Tuning a nanobody against a multiubiquitin domain-containing protein

A phenylalanine on a helix, next to a strand carrying a tyrosine and a tryptophan, marked the site we are going to look at. The target was a multiubiquitin domain-containing protein from Prolixibacteraceae, and the binder was a nanobody. Every verdict on binding came from a prediction of the interface, so structures and outcomes alike were computed, not measured.

The target sequence was: MENLNKKDHENHGKDTKKILIEGTLYEWGEEKISFAQVITFRYGSYDPSKTYSVSYEDGPKDNREGILKAGQSVYIKNKMIFHATGGYKS

The starting nanobody was: QVQLQESGGGLVQAGGSLRLSCAASGRTFLILGMGWFRQAPGKEREFVAAILLLDGTTKYVDSVKGRFTISRDNSKNTVYLEMNSLKPEDTAVYYCGASRVYSSKFYLEEYYDYWGQGTQVTVSS

Backbone model:
Amino acid sequence: MENLNKKDHENHGKDTKKILIEGTLYEWGEEKISFAQVITFRYGSYDPSKTYSVSYEDGPKDNREGILKAGQSVYIKNKMIFHATGGYKS
Amino acid sequence: QVQLQESGGGLVQAGGSLRLSCAASGRTFLILGMGWFRQAPGKEREFVAAILLLDGTTKYVDSVKGRFTISRDNSKNTVYLEMNSLKPEDTAVYYCGASRVYSSKFYLEEYYDYWGQGTQVTVSS
Repeated sequence: MENLNKKDHENHGKDTKKILIEGTLYEWGEEKISFAQVITFRYGSYDPSKTYSVSYEDGPKDNREGILKAGQSVYIKNKMIFHATGGYKS
Repeated sequence: QVQLQESGGGLVQAGGSLRLSCAASGRTFLILGMGWFRQAPGKEREFVAAILLLDGTTKYVDSVKGRFTISRDNSKNTVYLEMNSLKPEDTAVYYCGASRVYSSKFYLEEYYDYWGQGTQVTVSS
């Protein structure tokens, strides 16, 4: 591990982007992120019997901002921001 | 930083079972994936199994499918490798790795930022 000489990013030849979920920075190596994945990042798990809401901003040109619905995914962009709330019983 | 501690290695007869554990400590909120690699004498380190901690997605090298199972505890700070039907060719030092990246390429060694010191597994015929 060659951490000593690189402080700004430990991306060892990977093509990844950083995304923000409720202010926490995550490193993401896929083109898209799903509703369930955002909820899992926020709450540690995803319970389909509960109601959640997800929104995003600073996304790519075709999806700059919007609502991410259950069962959907969106393309990501570096520093894209996600907001997630919920966990209410149905 | 993140520290990784393997345990559970040892000597076992062919056909036997072992369970390896890898406990992460420190800034564990940084870890999105954990996996096992192994290195036999005179060979390069090879991928064995890995798990993406947030959704439980797993991947295995073909030679261990059906015999090995990777899992995580509820805290997602510890992963396990349950090894059944062990063969002499499974003999190796097993290393735990941790990745700060969520990626389908989590079988590639280059995605792992933190490593344990390794635990010896020896399978006698």

Residues are numbered sequentially along each chain, not by an antibody scheme. At the start, the binder's Leu32 in CDR1 lay against target Tyr26 and Phe41, and its Leu54 in CDR2 against Thr40 and Phe41 on the helix. CDR3 ran along the target from Glu27 to Glu30. Each round mutated the best design so far, which I'll call the working design.

Round one made Ser103Tyr in CDR3, and it ranked worse. Like the serine, the tyrosine rested on target Gly29, but the nanobody shifted its position. The ring may have been too bulky for the original fit.

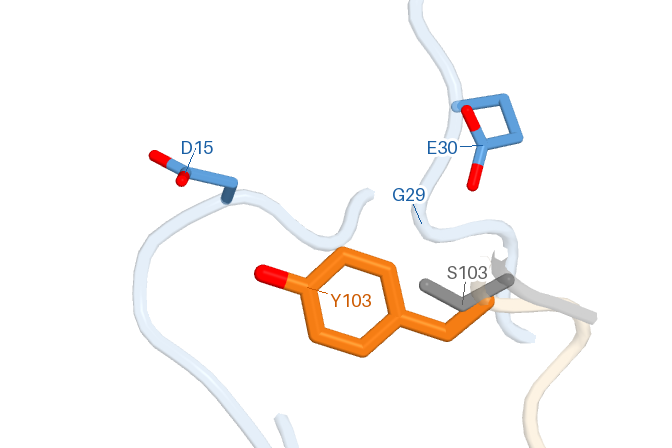
Ser103Tyr near target Asp15, Gly29 and Glu30, with the old side chain gray, the new one orange and target residues blue. Dashes in these pictures mark polar contacts in a single prediction; the text counts only contacts that most of the models share.

Round two tried Leu54Tyr in CDR2, and the modelled interface improved. Old and new side chains both touched target Thr40 and Phe41, so the gain may reflect a better fit of an aromatic ring against the phenylalanine. Tyr54 joined the working design.

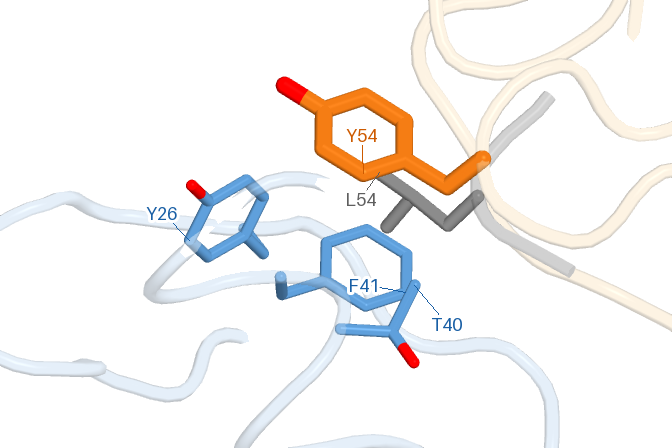
Leu54Tyr beside target Tyr26, Thr40 and Phe41.

Round three paired Tyr102Phe with Ser103Ala in CDR3 and came out far behind in the prediction. Phenylalanine kept the tyrosine's backbone hydrogen bonds to target Glu27 and Gly29 and its packing against Trp28, Glu30 and Phe41. Without the hydroxyl, though, it lost the hydrogen bond to target Gln37. Alanine still touched Gly29, making that lost bond the likelier cause, although neither mutation was tested alone.

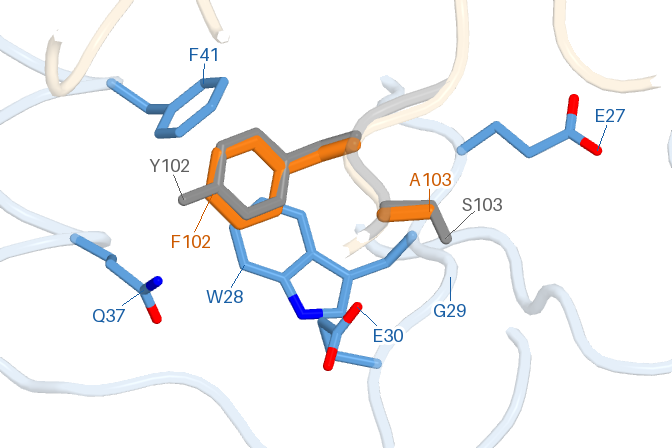
Tyr102Phe and Ser103Ala among target Glu27, Trp28, Gly29, Glu30, Gln37 and Phe41.

In round four, Leu32Asn in CDR1 and Ser103Phe in CDR3 were predicted to weaken binding greatly. Leu32 had leaned on target Tyr26 and Ser103 on Gly29, but the variant could not be placed reliably. A lost hydrophobic contact and added bulk were both plausible causes.

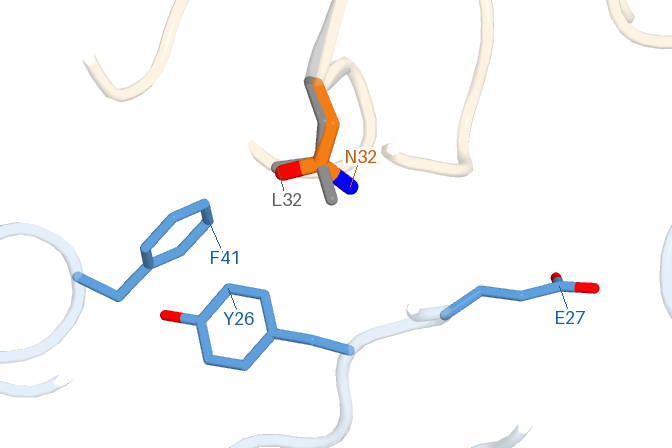
Leu32Asn, overlaid on the earlier pose, near target Tyr26, Glu27 and Phe41.

Round five combined Tyr54Ile in CDR2 with Val101Leu in CDR3, and it ranked far worse. Isoleucine stayed on target Thr40 and Phe41. Leucine added target Thr16 and Trp28 to the valine's His12 and Glu27, and binder Tyr111 picked up His12. Touching more residues evidently did not mean a better fit.

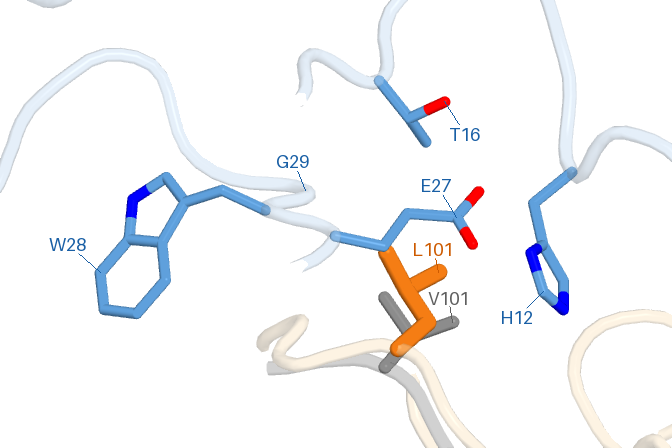
Val101Leu among target His12, Thr16, Glu27, Trp28 and Gly29.

Round six brought Ser103Thr and Lys105Arg into CDR3, and the pair was predicted to strengthen binding. Threonine remained on target Gly29, while arginine gave up the lysine's salt bridge to target Asp15 and only grazed the surface. Binder Val101 gained contact with target Thr16, and binder Tyr102 lost its contact with Glu30. These changes offered no clear explanation. Both mutations were carried forward.

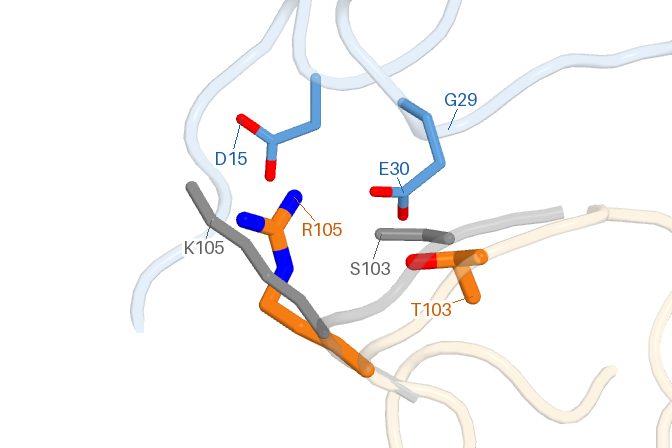
Ser103Thr and Lys105Arg near target Asp15, Gly29 and Glu30.

With Thr103Ser and Tyr111Trp in round seven, both in CDR3, the modelled interface deteriorated. Serine kept the contact with target Gly29. Tryptophan traded the tyrosine's hydrogen bond to target Asp15 for packing on Thr16, which binder Val101 no longer reached. That may have been a poor exchange, though removing the threonine could also have mattered.

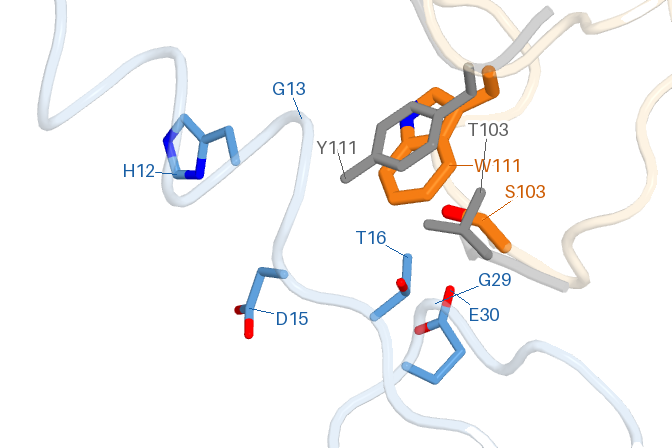
Tyr111Trp and Thr103Ser with target His12, Gly13, Asp15, Thr16, Gly29 and Glu30.

Round eight made the reversions Tyr54Leu and Arg105Lys, which together ranked far worse. Where the tyrosine had by now touched only target Phe41, leucine also reached Trp28, Gln37 and Thr40, and lysine recovered its salt bridge to Asp15. But the nanobody moved, its Tyr102 leaving target Phe41 and its Thr103 leaving Gly29. That rearrangement perhaps outweighed the gains.

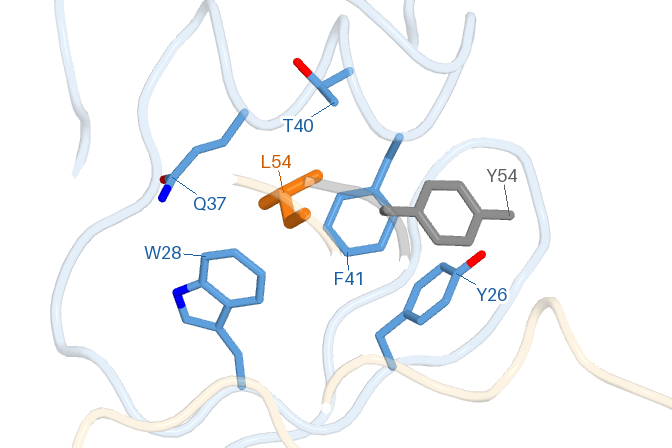
Tyr54Leu among target Tyr26, Trp28, Gln37, Thr40 and Phe41.

Ser104Asn and Tyr111Asp, the CDR3 mutations of round nine, were predicted to be very harmful. Ser104 had hydrogen-bonded to target Glu30 through backbone and side chain, and Tyr111 to target Asp15. No dependable pose emerged, so I can only suggest that asparagine fitted Glu30 poorly, or that the new aspartate repelled Asp15.

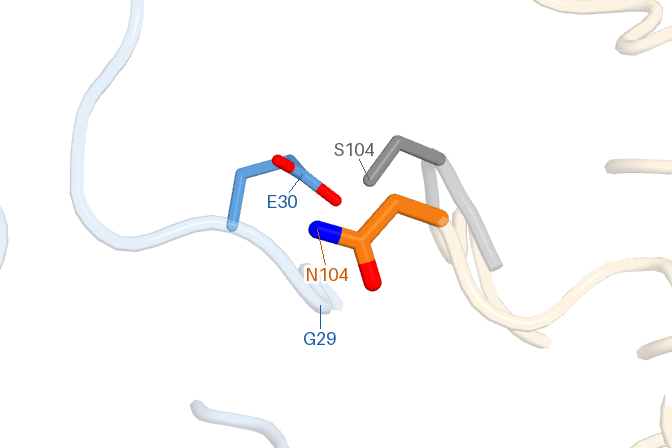
Ser104Asn, overlaid on the earlier pose, beside target Gly29 and Glu30.

Round ten tried Tyr54Ile and Val101Leu on the current working design, and the pair again fell far behind in the prediction. Isoleucine touched target Thr40 as well as Phe41, and leucine spread beyond Thr16 and Glu27 to His12, Trp28 and Gly29. The binder shifted, forming new hydrogen bonds from its Glu110 to target Lys7 and its Asp113 to His12. Losing the ring at 54 or crowding at 101 may have cost more than these supplied.

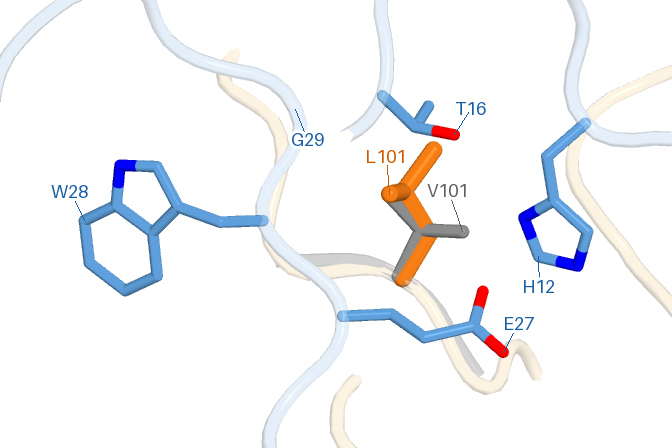
Val101Leu, with the old binder overlaid on the new pose, near target His12, Thr16, Glu27, Trp28 and Gly29.

In round eleven came Tyr54Met and Ser104Tyr, and the modelled interface deteriorated sharply. The variant had no convincing placement. It had given up both the ring against target Phe41 and the small side chain bonded to Glu30, and either loss could have been responsible.

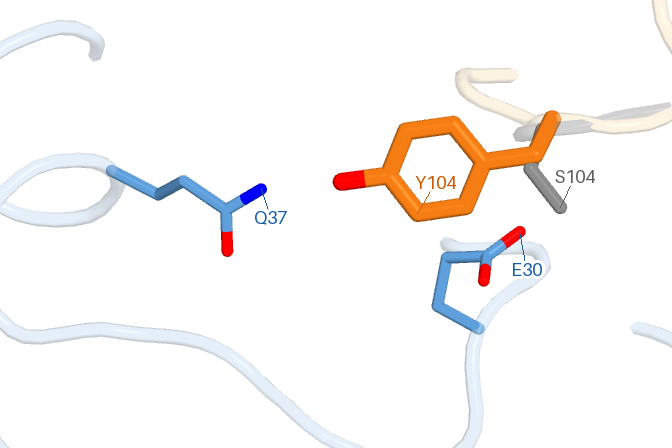
Ser104Tyr, overlaid on the earlier pose, near target Glu30 and Gln37.

Round twelve made Leu30Asn in CDR1 and Thr57Ile in CDR2, and it came out ahead in the prediction. Neither position touched the target consistently, before or after, though binder Tyr102 regained its packing on target Glu30. The effect may have been indirect, through loop shape. Both mutations entered the working design.

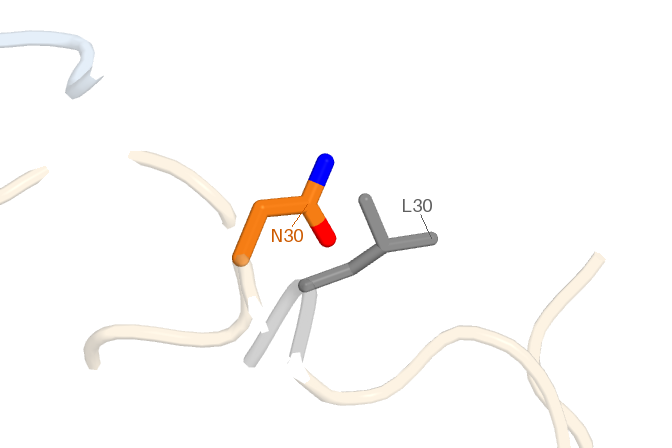
Leu30Asn, with no target residue near enough to be drawn.

Round thirteen, Thr103Tyr with Tyr111Phe, ranked worse. Position 103 stayed on target Gly29, while the ring at 111 moved from target Lys14 to His12. Tyrosine at 103 had been unfavorable alone in round one, but here either mutation could have contributed.

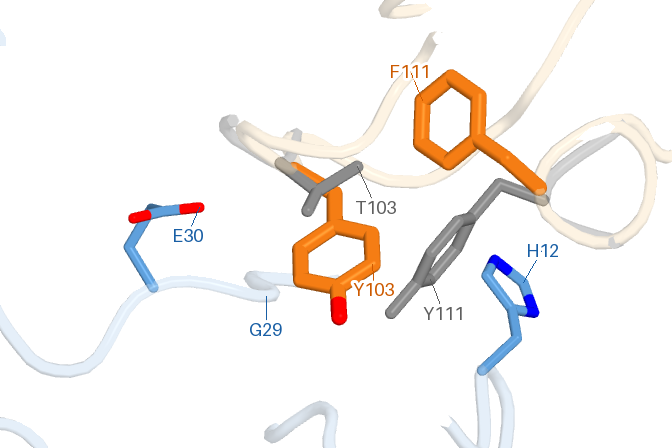
Tyr111Phe and Thr103Tyr, with the old binder overlaid on the new pose, near target His12, Gly29 and Glu30.

Round fourteen introduced Thr103Lys and Ser104Lys, which were predicted to weaken binding greatly. The nanobody shifted, and its Lys103 gained a hydrogen bond to the backbone of target Gly29. Lys104 kept the backbone bond to target Glu30, but its side chain merely lay against the glutamate, where serine had made a hydrogen bond. You might expect a salt bridge there, yet none appeared, suggesting that geometry mattered more than charge.

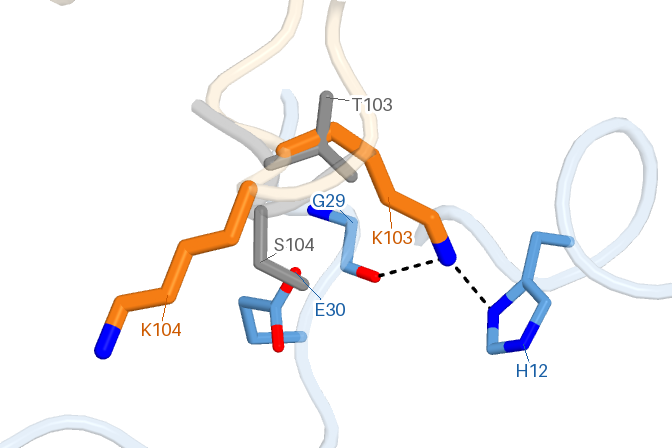
Thr103Lys and Ser104Lys, with the old binder overlaid on the new pose, near target His12, Gly29 and Glu30.

Leu53Phe in CDR2 and Tyr102Ser in CDR3 made up round fifteen, which ranked far worse. Its pose was uncertain. Leu53 had made no lasting target contact, so suspicion fell mainly on position 102, where serine could hardly replace a tyrosine spanning target Trp28, Gln37 and Phe41.

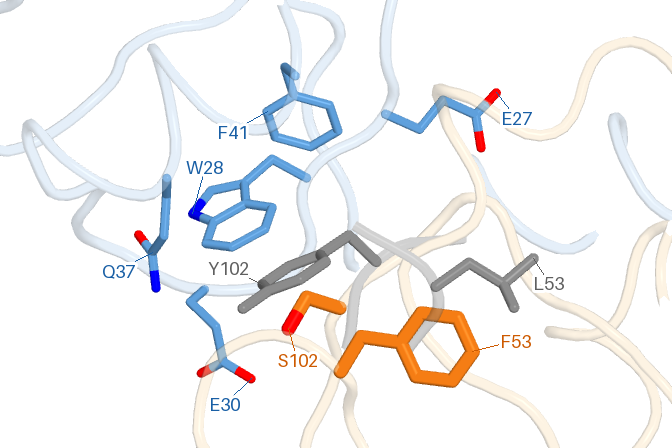
Tyr102Ser and Leu53Phe with target Glu27, Trp28, Glu30, Gln37 and Phe41.

Round sixteen tested Tyr102Gly with Tyr111Thr, a pair predicted to be very harmful. Again the nanobody could not be positioned with confidence. Glycine removed the ring that lay on target Trp28 and Phe41 and probably loosened the loop, while threonine replaced the ring against target Lys14.

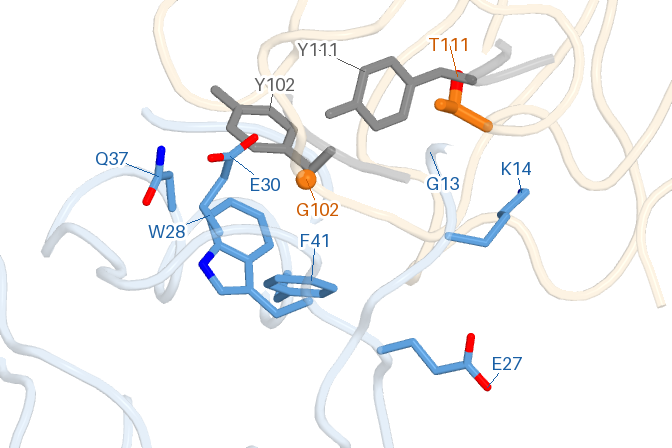
Tyr102Gly and Tyr111Thr with target residues including Lys14, Trp28, Gln37 and Phe41.

Round seventeen made Thr103Trp alone, and the modelled interface deteriorated badly. Tryptophan still touched target Gly29, but the binder shifted, as it had with tyrosine in round one. A large ring here seemed to disturb the seating of the loop.

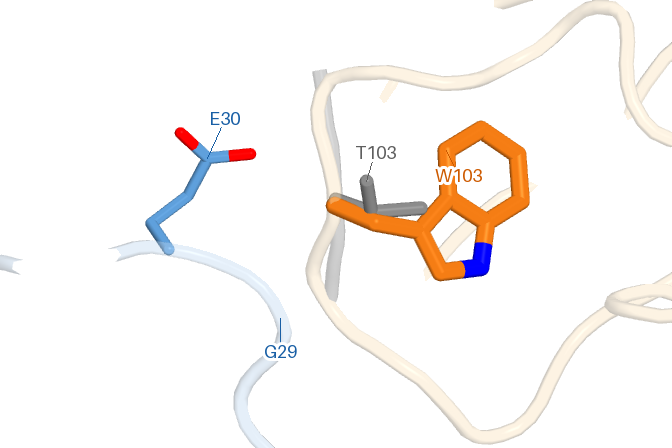
Thr103Trp beside target Gly29 and Glu30.

The best design overall was therefore the one from round twelve, carrying Leu30Asn, Leu54Tyr, Thr57Ile, Ser103Thr and Lys105Arg. It ranked far better than the start, and its interface was predicted with confidence.

Its sequence was: QVQLQESGGGLVQAGGSLRLSCAASGRTFNILGMGWFRQAPGKEREFVAAILLYDGITKYVDSVKGRFTISRDNSKNTVYLEMNSLKPEDTAVYYCGASRVYTSRFYLEEYYDYWGQGTQVTVSS

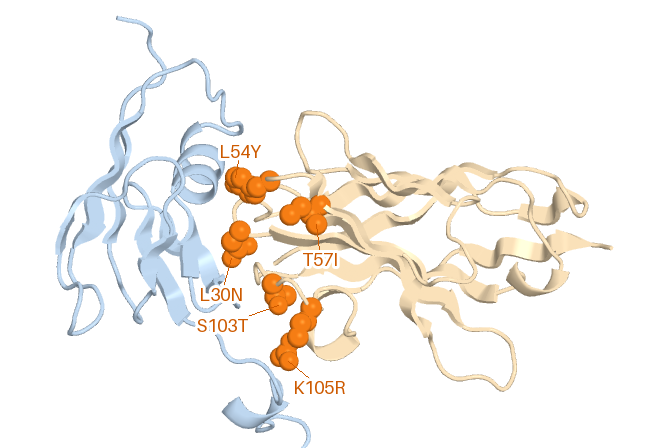
The whole final complex, with the target pale blue, the binder pale orange and side chains that differ from the start as orange spheres.

So what did this target want from a binder? The predictions favored a CDR3 that paired its backbone with target Glu27 and Gly29, with a tyrosine at binder position 102 lying on Trp28 and Phe41 and hydrogen-bonding to Gln37. Around it they favored compact side chains: valine at 101, threonine at 103, and serine at 104 to bond with target Glu30. Against the helix they favored tyrosine at 54, the only gain traced to a single mutation, with the binder's hydrophobic Leu32 covering target Tyr26 and Phe41. At the edge of the final interface, binder Glu110 touched target Gly13, while Tyr111 packed against target Lys14 and Asp113 formed a salt bridge with it.

The clearest thing to avoid was a large aromatic side chain at 103. On the evidence of paired mutations, the predictions also disfavored replacing Tyr102 or Tyr111, enlarging 101 or 104, making 32 polar, and removing the ring at 54. Extra contacts or a recovered salt bridge were no assurance of stronger predicted binding.